Designing an Antibody Fv against UPF0235 Protein lam_914

Target, UPF0235 protein lam_914 from Liberibacter: MFIIDVQIISNAKRSGLVSLKILQNSSVYIKIKVNSPPEKGKANQEMIKMLSKILSVKKSSIKIISGERISSKKLHIDANKKDLMEILEQQI

Starting antibody Fv, with heavy chain (HC) and light chain (LC) each numbered sequentially: VH: EVQLVQSGAEVKKPGASVKVSCEASGYTITDYDTNWVRQATGQGPEWMGWMNLDTGVKGYAQKFQGRVTLTGDTSISTAYMELSSLRSEDTAVYYCAREAPGPDAGVYQLIDLWGRGTLVTVSS VL: DIVMTQSPSILSASVGDRVTITCRASQTIKSLLAWYQQKPAEAPKLLIYKASNLQSGVPSRFSGSGSGTEFTLTISSLQPDDFGIYYCQQKYTEPGNFGQGTKVEIK

In silico complex, binder last:
């Protein structure tokens, strides 16, 4: 089980991963800019699509486990933690 | 002008608490992470923790876990740090600092703005 | 926690000297290191981020290098304004620890 904390910044001109922090418990906190507005889950859909591509996992492997309707979210990613951490650390 | 304005110096007795304020001026406080760093005389800075006032996400250095509380009031653009159960070794200058994404396309953060500091003296 | 160790603790130098300050991390921090300058009674000021990138407004005589566990800050020609205390900080993982500092003083 790999859980990450995400802040979505919606309605951004430029999309992408813009910040990554490695926390004391070795989990991660990331900030993601998306072009989509926050309404009707559009920002969430863009975030999931972007993370699926960055992490090389299926969209269905990424679940929002809290924060569905707010900018601060917790995600569960059903994939190998070591593999995901290696990919994330290459971003920094 | 972009700056962080901190509350004034404090003198406290052991066992008391202190709450230091940090007002963001010239920028939107919710767009950045606010860090807290202290520095005792003749020593290096010591990172205490951080908070994003938009999301409420925060982290504390383990040394301060249980004694430090970070909060904020976005309506007045102000972050707060409260340290409880004060001891003489907590005597230090306490800084707030803004942490922002770097100017490049990379994924990293830097501390680009510091308050002037708040001296907290703990003595019997 | 990652321990940051600076050397030397005190560096005596003259105006015009080339000075080098070293920062060592107890484990890899990749290139996620910042350098700060602190003058008496002032807050730290960011000089270098991500090991080698010069912050806007910082004179070009300052430079940084290194990756992994070994990092250096170099001042190519020391100026009167450069006397003070220098700190490194790792930005790789929480807690973002600082070094204990290097004081650069007049010889």
């Amino acid at each position: 089980m790999f859980i990450i904390d995400v802040q979505i910044i919606s309605n951004a001109k430029r999309s992408g991963l813009v910040s990554l922090k490695i926390l004391q418990n070795s989990s991660v906190y990331i900030k993601i800019k998306v072009n989509s507005p926050p309404e009707k889950g559009k920002a969430n859909q863009e975030m999931i699509k972007m993370l699926s591509k960055i992490l090389s996992v299926k969209k269905s492997s990424i679940k929002i486990i809290s924060g569905e309707r707010i900018s601060s979210k917790k995600l569960h990613i059903d994939a190998n933690k070591k593999d995901l951490m290696e990919i994330l650390e290459q971003q920094i | 002008e972009v700056q962080l304005v901190q509350s004034g110096a404090e003198v406290k007795k052991p066992g008391a608490s202190v709450k230091v304020s940090c007002e963001a001026s010239g920028y939107t406080i919710t767009d950045y992470d606010t860090n807290w760093v202290r520095q005792a005389t003749g020593q290096g800075p010591e990172w205490m923790g951080w908070m994003n006032l938009d999301t409420g996400v925060k982290g504390y250095a383990q040394k301060f876990q249980g004694r430090v509380t970070l909060t904020g009031d976005t309506s007045i653009s102000t972050a707060y740090m409260e340290l409880s159960s004060l001891r003489s070794e907590d005597t230090a200058v306490y800084y707030c600092a803004r942490e922002a994404p770097g100017p490049d396309a990379g994924v990293y953060q830097l501390i680009d703005l510091w308050g002037r500091g708040t001296l907290v003296t703990v003595s019997s | 926690d990652i321990v940051m160790t600076q050397s030397p603790s005190i560096l005596s130098a003259s105006v015009g000297d080339r000075v080098t300050i070293t920062c060592r991390a107890s484990q890899t921090i990749k290139s996620l290191l910042a350098w700060y300058q602190q003058k008496p009674a002032e807050a730290p000021k960011l000089l270098i981020y991500k090991a080698s990138n010069l912050q806007s407004g910082v004179p070009s005589r300052f430079s940084g290098s290194g990756s992994g566990t070994e990092f250096t800050l170099t001042i190519s020609s020391l100026q009167p304004d450069d006397f003070g205390i220098y700190y490194c900080q790792q930005k790789y993982t929480e807690p973002g620890n600082f070094g204990q500092g290097t004081k650069v003083e007049i010889k």

The structures and the outcomes below are all computed; no experiment has checked any of them.

1. What does HC T55Q + LC K30N do to the starting design, with one mutation in CDR-H2 and the other in CDR-L1? Result: predicted binding is reduced, so the starting design remains the best design so far. HC T55 packs on target Q7 and S72. Q55 keeps the Q7 contact and gains an H-bond to target S71. LC K30 uses its side chain to H-bond to the backbone of target E89 and also packs on I92, whereas N30 has only a slight contact with E89. Asparagine is shorter and uncharged, which may explain the lost light-chain contacts, but the two mutations came together and the drop cannot be pinned on either.

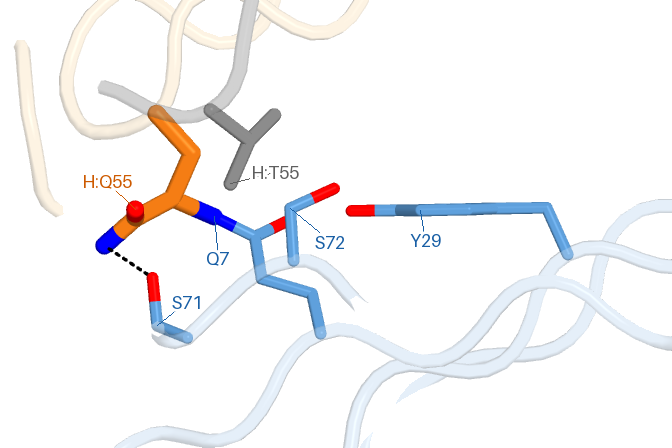
HC T55Q near target Q7, Y29, S71 and S72, with the old side chain in gray, the new one in orange and the target's residues in blue. Throughout, dashed lines are the polar contacts of just the one model drawn; the text goes by what most predictions agree on, which may be fewer bonds.

2. Suppose position 55 receives a different side chain, and CDR-L3 changes too: what follows from HC T55M + LC T93V? Result: predicted binding is greatly improved, and both mutations are carried forward. M55 packs on target D5 and S72, where T55 had packed on Q7 and S72. LC T93 gives up its H-bond to the backbone of target I22, and V93 finds no lasting contact of its own. Elsewhere, HC D33 gains an H-bond to target Y29 and HC D54 gains one to S72, while LC E94 loses contacts with I22 and L23. Methionine's longer, hydrophobic side chain probably suits packing here, though the pair was not tested apart.

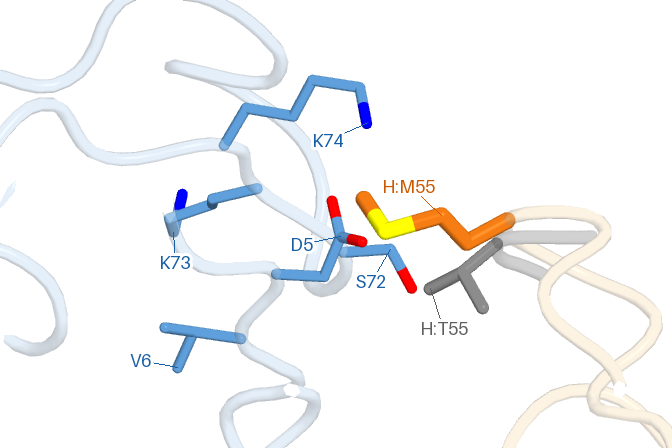
HC T55M near target D5, V6, S72, K73 and K74, with the old binder laid onto the new pose.

3. Can a much larger side chain sit at the end of CDR-H3? The variant is HC V107W + LC L32I. Result: predicted binding is greatly reduced, and the best design so far stays in place. In that design HC V107 packs on target L17, V18, S19, L20, Q91 and I92, while LC L32 only lightly touches I92. The model cannot place either new side chain reliably, so there are no new contacts to interpret. Valine already has six target neighbors, and tryptophan may simply be too bulky for that spot.

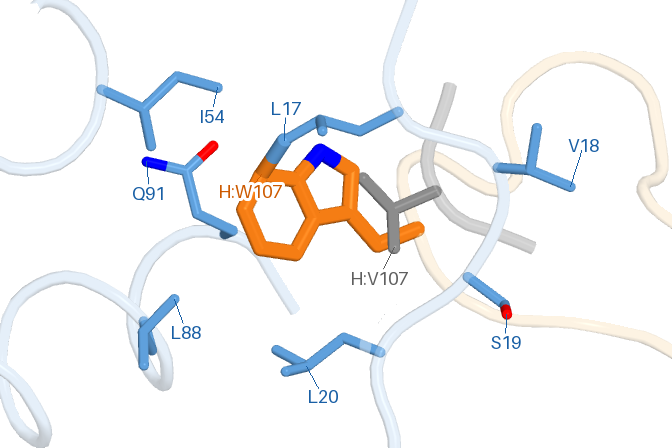
HC V107W near target L17, V18, S19, L20, I54, L88 and Q91.

4. What if position 107 keeps roughly its size but becomes more polar, while an acid nearby in CDR-H3 is shortened? The variant is HC E99D + V107T. Result: a large reduction in predicted binding, and neither mutation is kept. HC E99 forms a salt bridge with target K21, and HC V107 packs on the same six residues as before. Neither replacement is placed with confidence. Threonine's polar hydroxyl may suit this largely hydrophobic contact poorly, but the shorter acid at position 99 could be equally to blame.

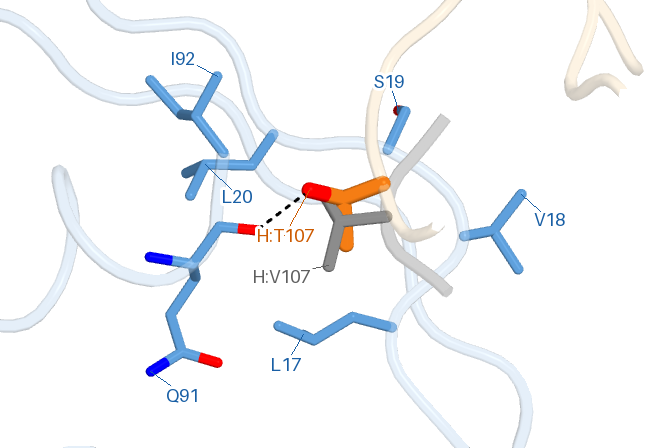
HC V107T near target L17, V18, S19, L20, Q91 and I92.

5. How much do the acids of CDR-H1 and CDR-H2 matter? The variant HC D33Q + D54R replaces two of them. Result: predicted binding is greatly reduced, and the best design so far is unchanged. HC D33 forms a salt bridge with target K21 and K31 and an H-bond to Y29, while HC D54 H-bonds to S72. Q33 only skims S19, K21, Y29 and K31, R54 holds no stable contact, and the modelled pose shifts. Glutamine is neutral and cannot form a salt bridge with the lysines, a likely part of the loss.

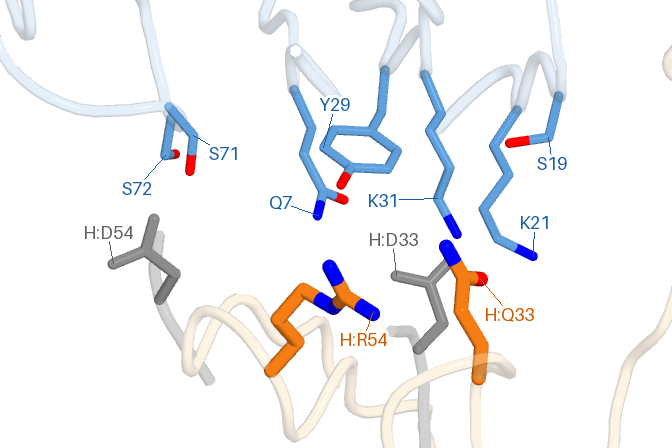
HC D33Q + D54R near target Q7, S19, K21, Y29, K31, S71 and S72.

6. Is a gentler change at position 54 tolerated when LC K30 also loses its side chain? The variant is HC D54N + LC K30G. Result: predicted binding again falls by a large margin, so both mutations are dropped. HC D54's H-bond to target S72 gives way to faint contact between N54 and target Q7 and S71. LC K30 had H-bonded to the backbone of E89 and I92 and packed on I92; G30 does none of this. Glycine has no side chain with which to reach the target, which plausibly contributes, but the share due to D54N is unknown.

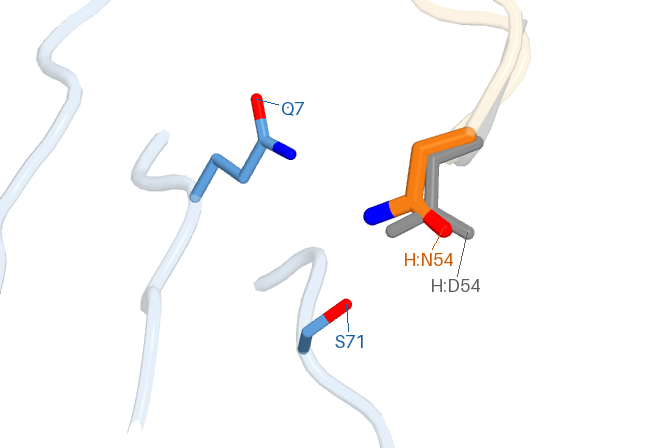
HC D54N near target Q7 and S71, with the old binder laid onto the new pose.

7. What do three mutations, HC K58R + P101N + D104N, do around the rim of the heavy-chain contact? Result: predicted binding is greatly reduced, and the best design so far stands. The mutated positions themselves do not explain this. N101 still packs on target V18 and adds an H-bond to K31, N104 now packs on R14, and R58 loses only a faint touch on L23. The losses lie nearby in CDR-H3: HC V107 no longer packs on Q91, Y108 loses its backbone pairing with V18, and Q109 loses its H-bond to S19. Which mutation causes them is unclear.

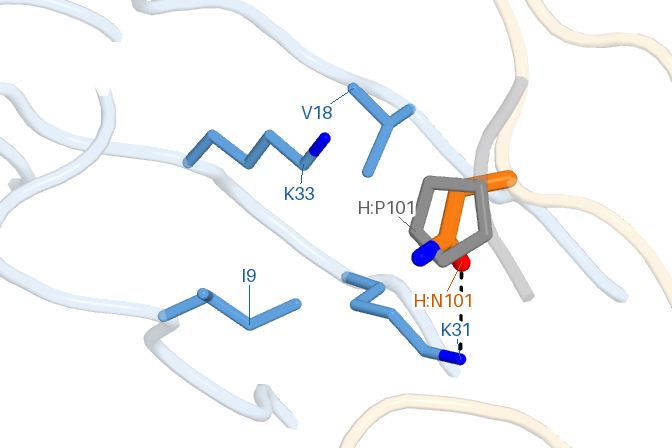
HC P101N near target I9, V18, K31 and K33.

8. Are three tyrosines replaceable? The variant is HC Y32I + Y108F + LC Y92S. Result: predicted binding drops greatly, and all three tyrosines stay. HC Y32 only grazes target K31, HC Y108 pairs with V18 through backbone H-bonds, and LC Y92 packs on I92. None of the three replacements is placed reliably. Serine is small and polar, so it probably makes a poor substitute for an aromatic ring against isoleucine, but the variant does not isolate that effect.

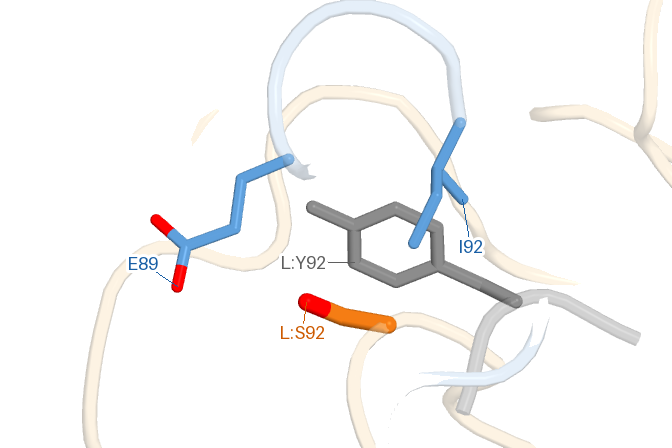
LC Y92S near target E89 and I92.

9. Could histidine do the work of lysine in CDR-L1, alongside a small change in CDR-H3? The variant is HC G106S + LC K30H. Result: a large reduction in predicted binding, leaving the best design so far as it was. HC S106 keeps a slight contact with target V18, much as G106 did. LC H30 loses both backbone H-bonds, to E89 and I92, along with the packing on I92. LC E94 and V93 gain contacts with I22, but these do not rescue the prediction. Histidine is shorter than lysine, which may be why it fails to replace those contacts.

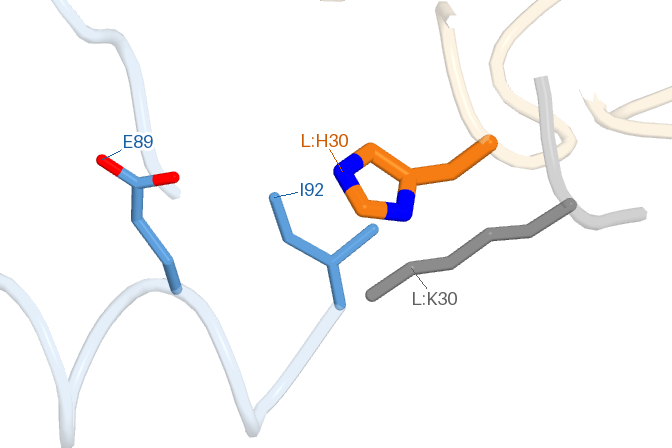
LC K30H near target E89 and I92.

10. What if HC D33 loses its side chain entirely, with two further changes in CDR-H3? The variant is HC D33G + D104N + Q109Y. Result: predicted binding is greatly reduced, and none of the three is adopted. HC D33 supplies the salt bridge with target K21 and K31, HC D104 lightly touches R14, and HC Q109 H-bonds to S19 and packs on S19 and K31. The model places none of the new residues confidently. Losing the charge at position 33 is a plausible cause, but not an isolated one.

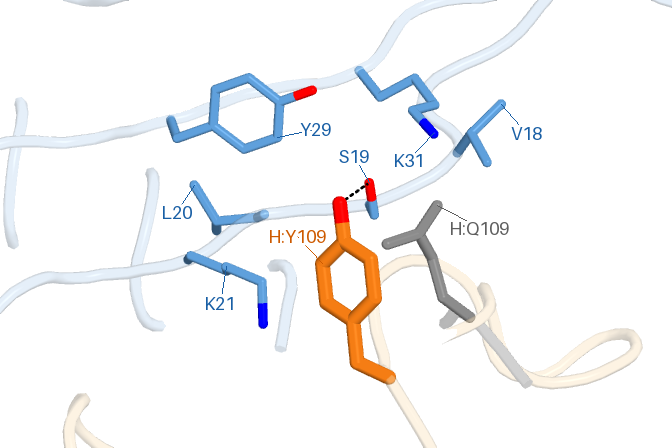
HC Q109Y near target V18, S19, L20, K21, Y29 and K31.

11. Can CDR-L3 take a larger hydrophobic residue at position 93, with changes at two other sites? The variant is HC T30N + LC V93L + P95S. Result: predicted binding is improved, and this becomes the best design so far. N30 keeps the backbone H-bond to target Q7 that T30 made. L93 packs on I22, where V93 had no stable contact, while position 95 has none before or after. HC G102 and D104 also gain backbone H-bonds to R14. Leucine's greater length may let it reach I22, though the three mutations were not separated.

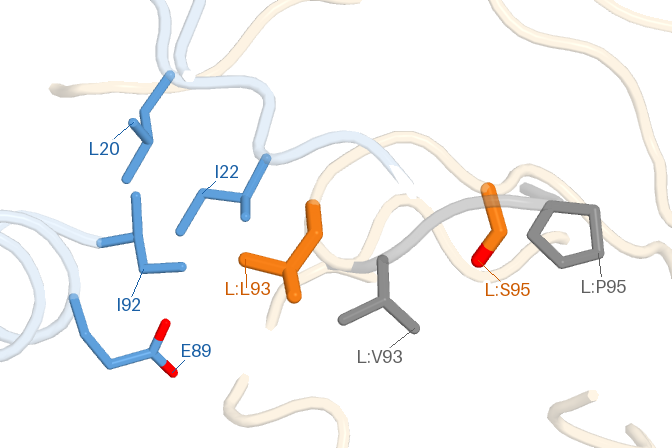
LC V93L + P95S near target L20, I22, E89 and I92.

12. Does a modest enlargement at position 107 behave differently from the earlier changes there? The variant is HC K58D + V107I + LC E94R. Result: predicted binding is essentially unchanged, and the best design so far is retained. I107 packs on all six target residues that V107 does, and D58 keeps only the slight contact with L23. LC E94 packs on K21 and L23 and H-bonds to the backbone of Q24; R94 instead packs on I22 and H-bonds to S26 and the backbone of L23. Isoleucine is hydrophobic and close to valine in size, which fits the preserved packing.

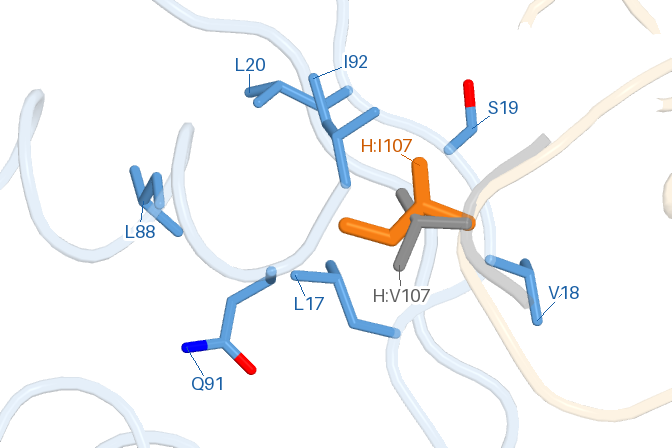
HC V107I near target L17, V18, S19, L20, L88, Q91 and I92.

13. What happens if the methionine of CDR-H2 becomes an acid? The variant is HC M55D + G102D. Result: predicted binding is greatly reduced, and M55 and G102 both stay. M55 packs on target D5, V6, Y29 and S72, but D55 has only a weak contact with K53. The backbone H-bond from HC G102 to R14 disappears as well, and the binder adopts a different modelled pose. A charged aspartate is likely a poor replacement for methionine's hydrophobic packing, though G102D may share the blame.

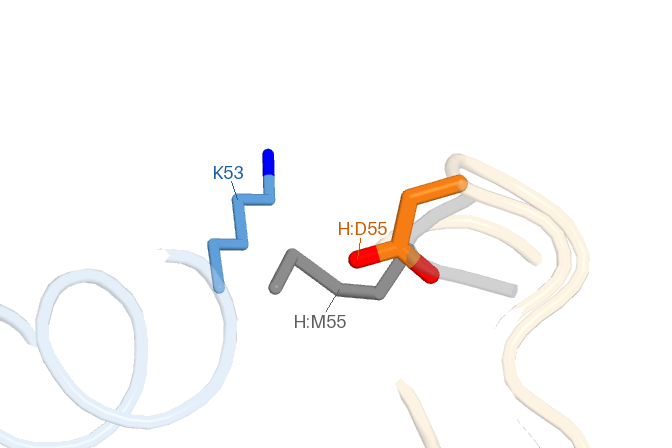
HC M55D near target K53, with the old binder laid onto the new pose.

14. Would more bulk along CDR-H3 help? The variant is HC A105W + V107F + Y108L. Result: predicted binding is reduced, so the best design so far carries on. W105 packs on target R14, S15 and G16, where A105 barely reached R14. F107, however, keeps only L17, Q91 and I92 of valine's six neighbors, and L108 lacks the backbone pairing with V18. Phenylalanine's size may prevent the close fit that valine has, but the three changes cannot be told apart.

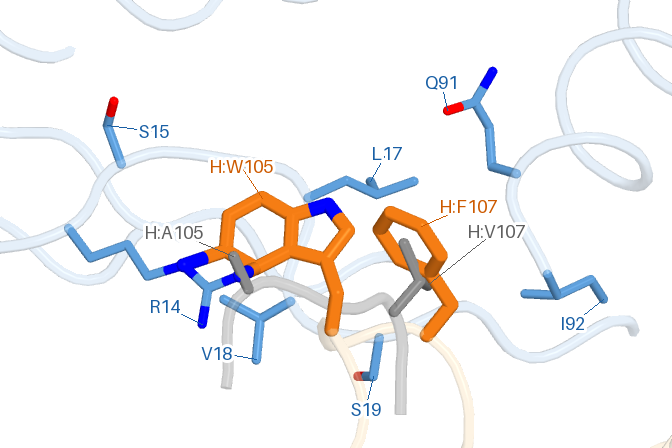
HC V107F + A105W near target R14, S15, L17, V18, S19, Q91 and I92.

15. Could an acid at position 55 earn its place by pairing with a target lysine? The variant is HC W50Y + M55E + LC K30T. Result: predicted binding is greatly reduced, and nothing is carried forward. E55 does form a salt bridge with target K31 and an H-bond to Y29, but M55's packing is gone. Y50 keeps K21 and loses L23 and Y29. LC T30 hardly meets E89, where K30 has a salt bridge, and the pose shifts. Threonine has no charge to pair with E89, one likely contributor among three mutations.

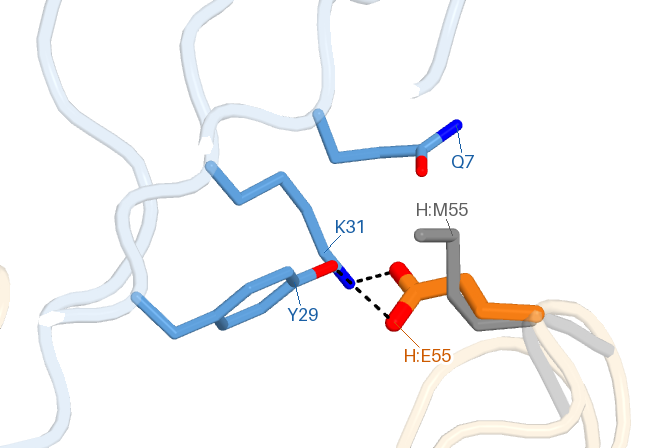
HC M55E near target Q7, Y29 and K31, with the old binder laid onto the new pose.

16. Does a larger contact surface in CDR-H2 mean a better design? The variant is HC N30G + V57W. Result: predicted binding is greatly reduced, and the best design so far holds. W57 packs on target D5, V6, Q7, Y29, I30 and K31, against only D5 and Y29 for V57. Yet the pose shifts, G30 loses the backbone H-bond to Q7, and HC D33 loses its contacts with Y29. Tryptophan's bulk may gain its own contacts at the expense of its neighbors'.

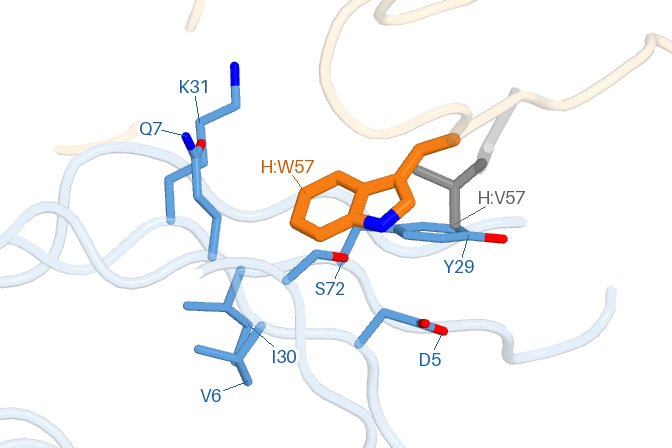
HC V57W near target D5, V6, Q7, Y29, I30, K31 and S72.

The best design overall is the variant from trial 11, which is predicted to bind far better than the starting design. It differs from the start by HC T30N + T55M and LC T93L + P95S: VH: EVQLVQSGAEVKKPGASVKVSCEASGYTINDYDTNWVRQATGQGPEWMGWMNLDMGVKGYAQKFQGRVTLTGDTSISTAYMELSSLRSEDTAVYYCAREAPGPDAGVYQLIDLWGRGTLVTVSS VL: DIVMTQSPSILSASVGDRVTITCRASQTIKSLLAWYQQKPAEAPKLLIYKASNLQSGVPSRFSGSGSGTEFTLTISSLQPDDFGIYYCQQKYLESGNFGQGTKVEIK

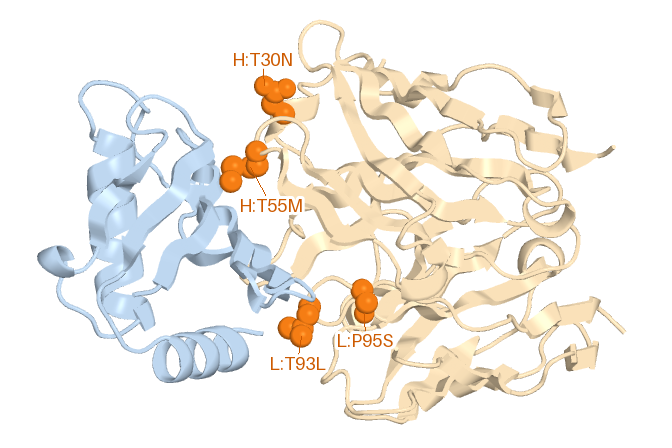
The whole final complex, with the target in pale blue, the binder in pale orange and the side chains that differ from the start, at HC 30 and 55 and LC 93 and 95, as orange spheres.

What does this target want from a binder? The predictions favor a medium-sized hydrophobic residue at HC 107, against target L17, V18, L20 and I92. Valine works and isoleucine holds level, while variants with threonine, phenylalanine or tryptophan all fall. HC 55 favors methionine, packing on D5, V6, Y29 and S72; variants with glutamine, aspartate or glutamate there do worse, even when glutamate finds a lysine.

The target's lysines, K21 and K31, favor acids opposite them. HC D33 is best kept, since variants with glutamine or glycine fall sharply, and HC E99 looks worth keeping on the strength of one paired test. HC D54, which H-bonds to S72, also seems best left alone. On the light chain, K30 meets E89 and I92, and every variant replacing it, with asparagine, glycine, histidine or threonine, is predicted to be worse. LC 93 favors leucine, packing on I22.

Avoid oversized aromatics at HC 57 and 107, and do not count new contacts as gains if the pose moves. Most of these mutations were tested in company, so each preference is a lead to test singly, not a settled rule.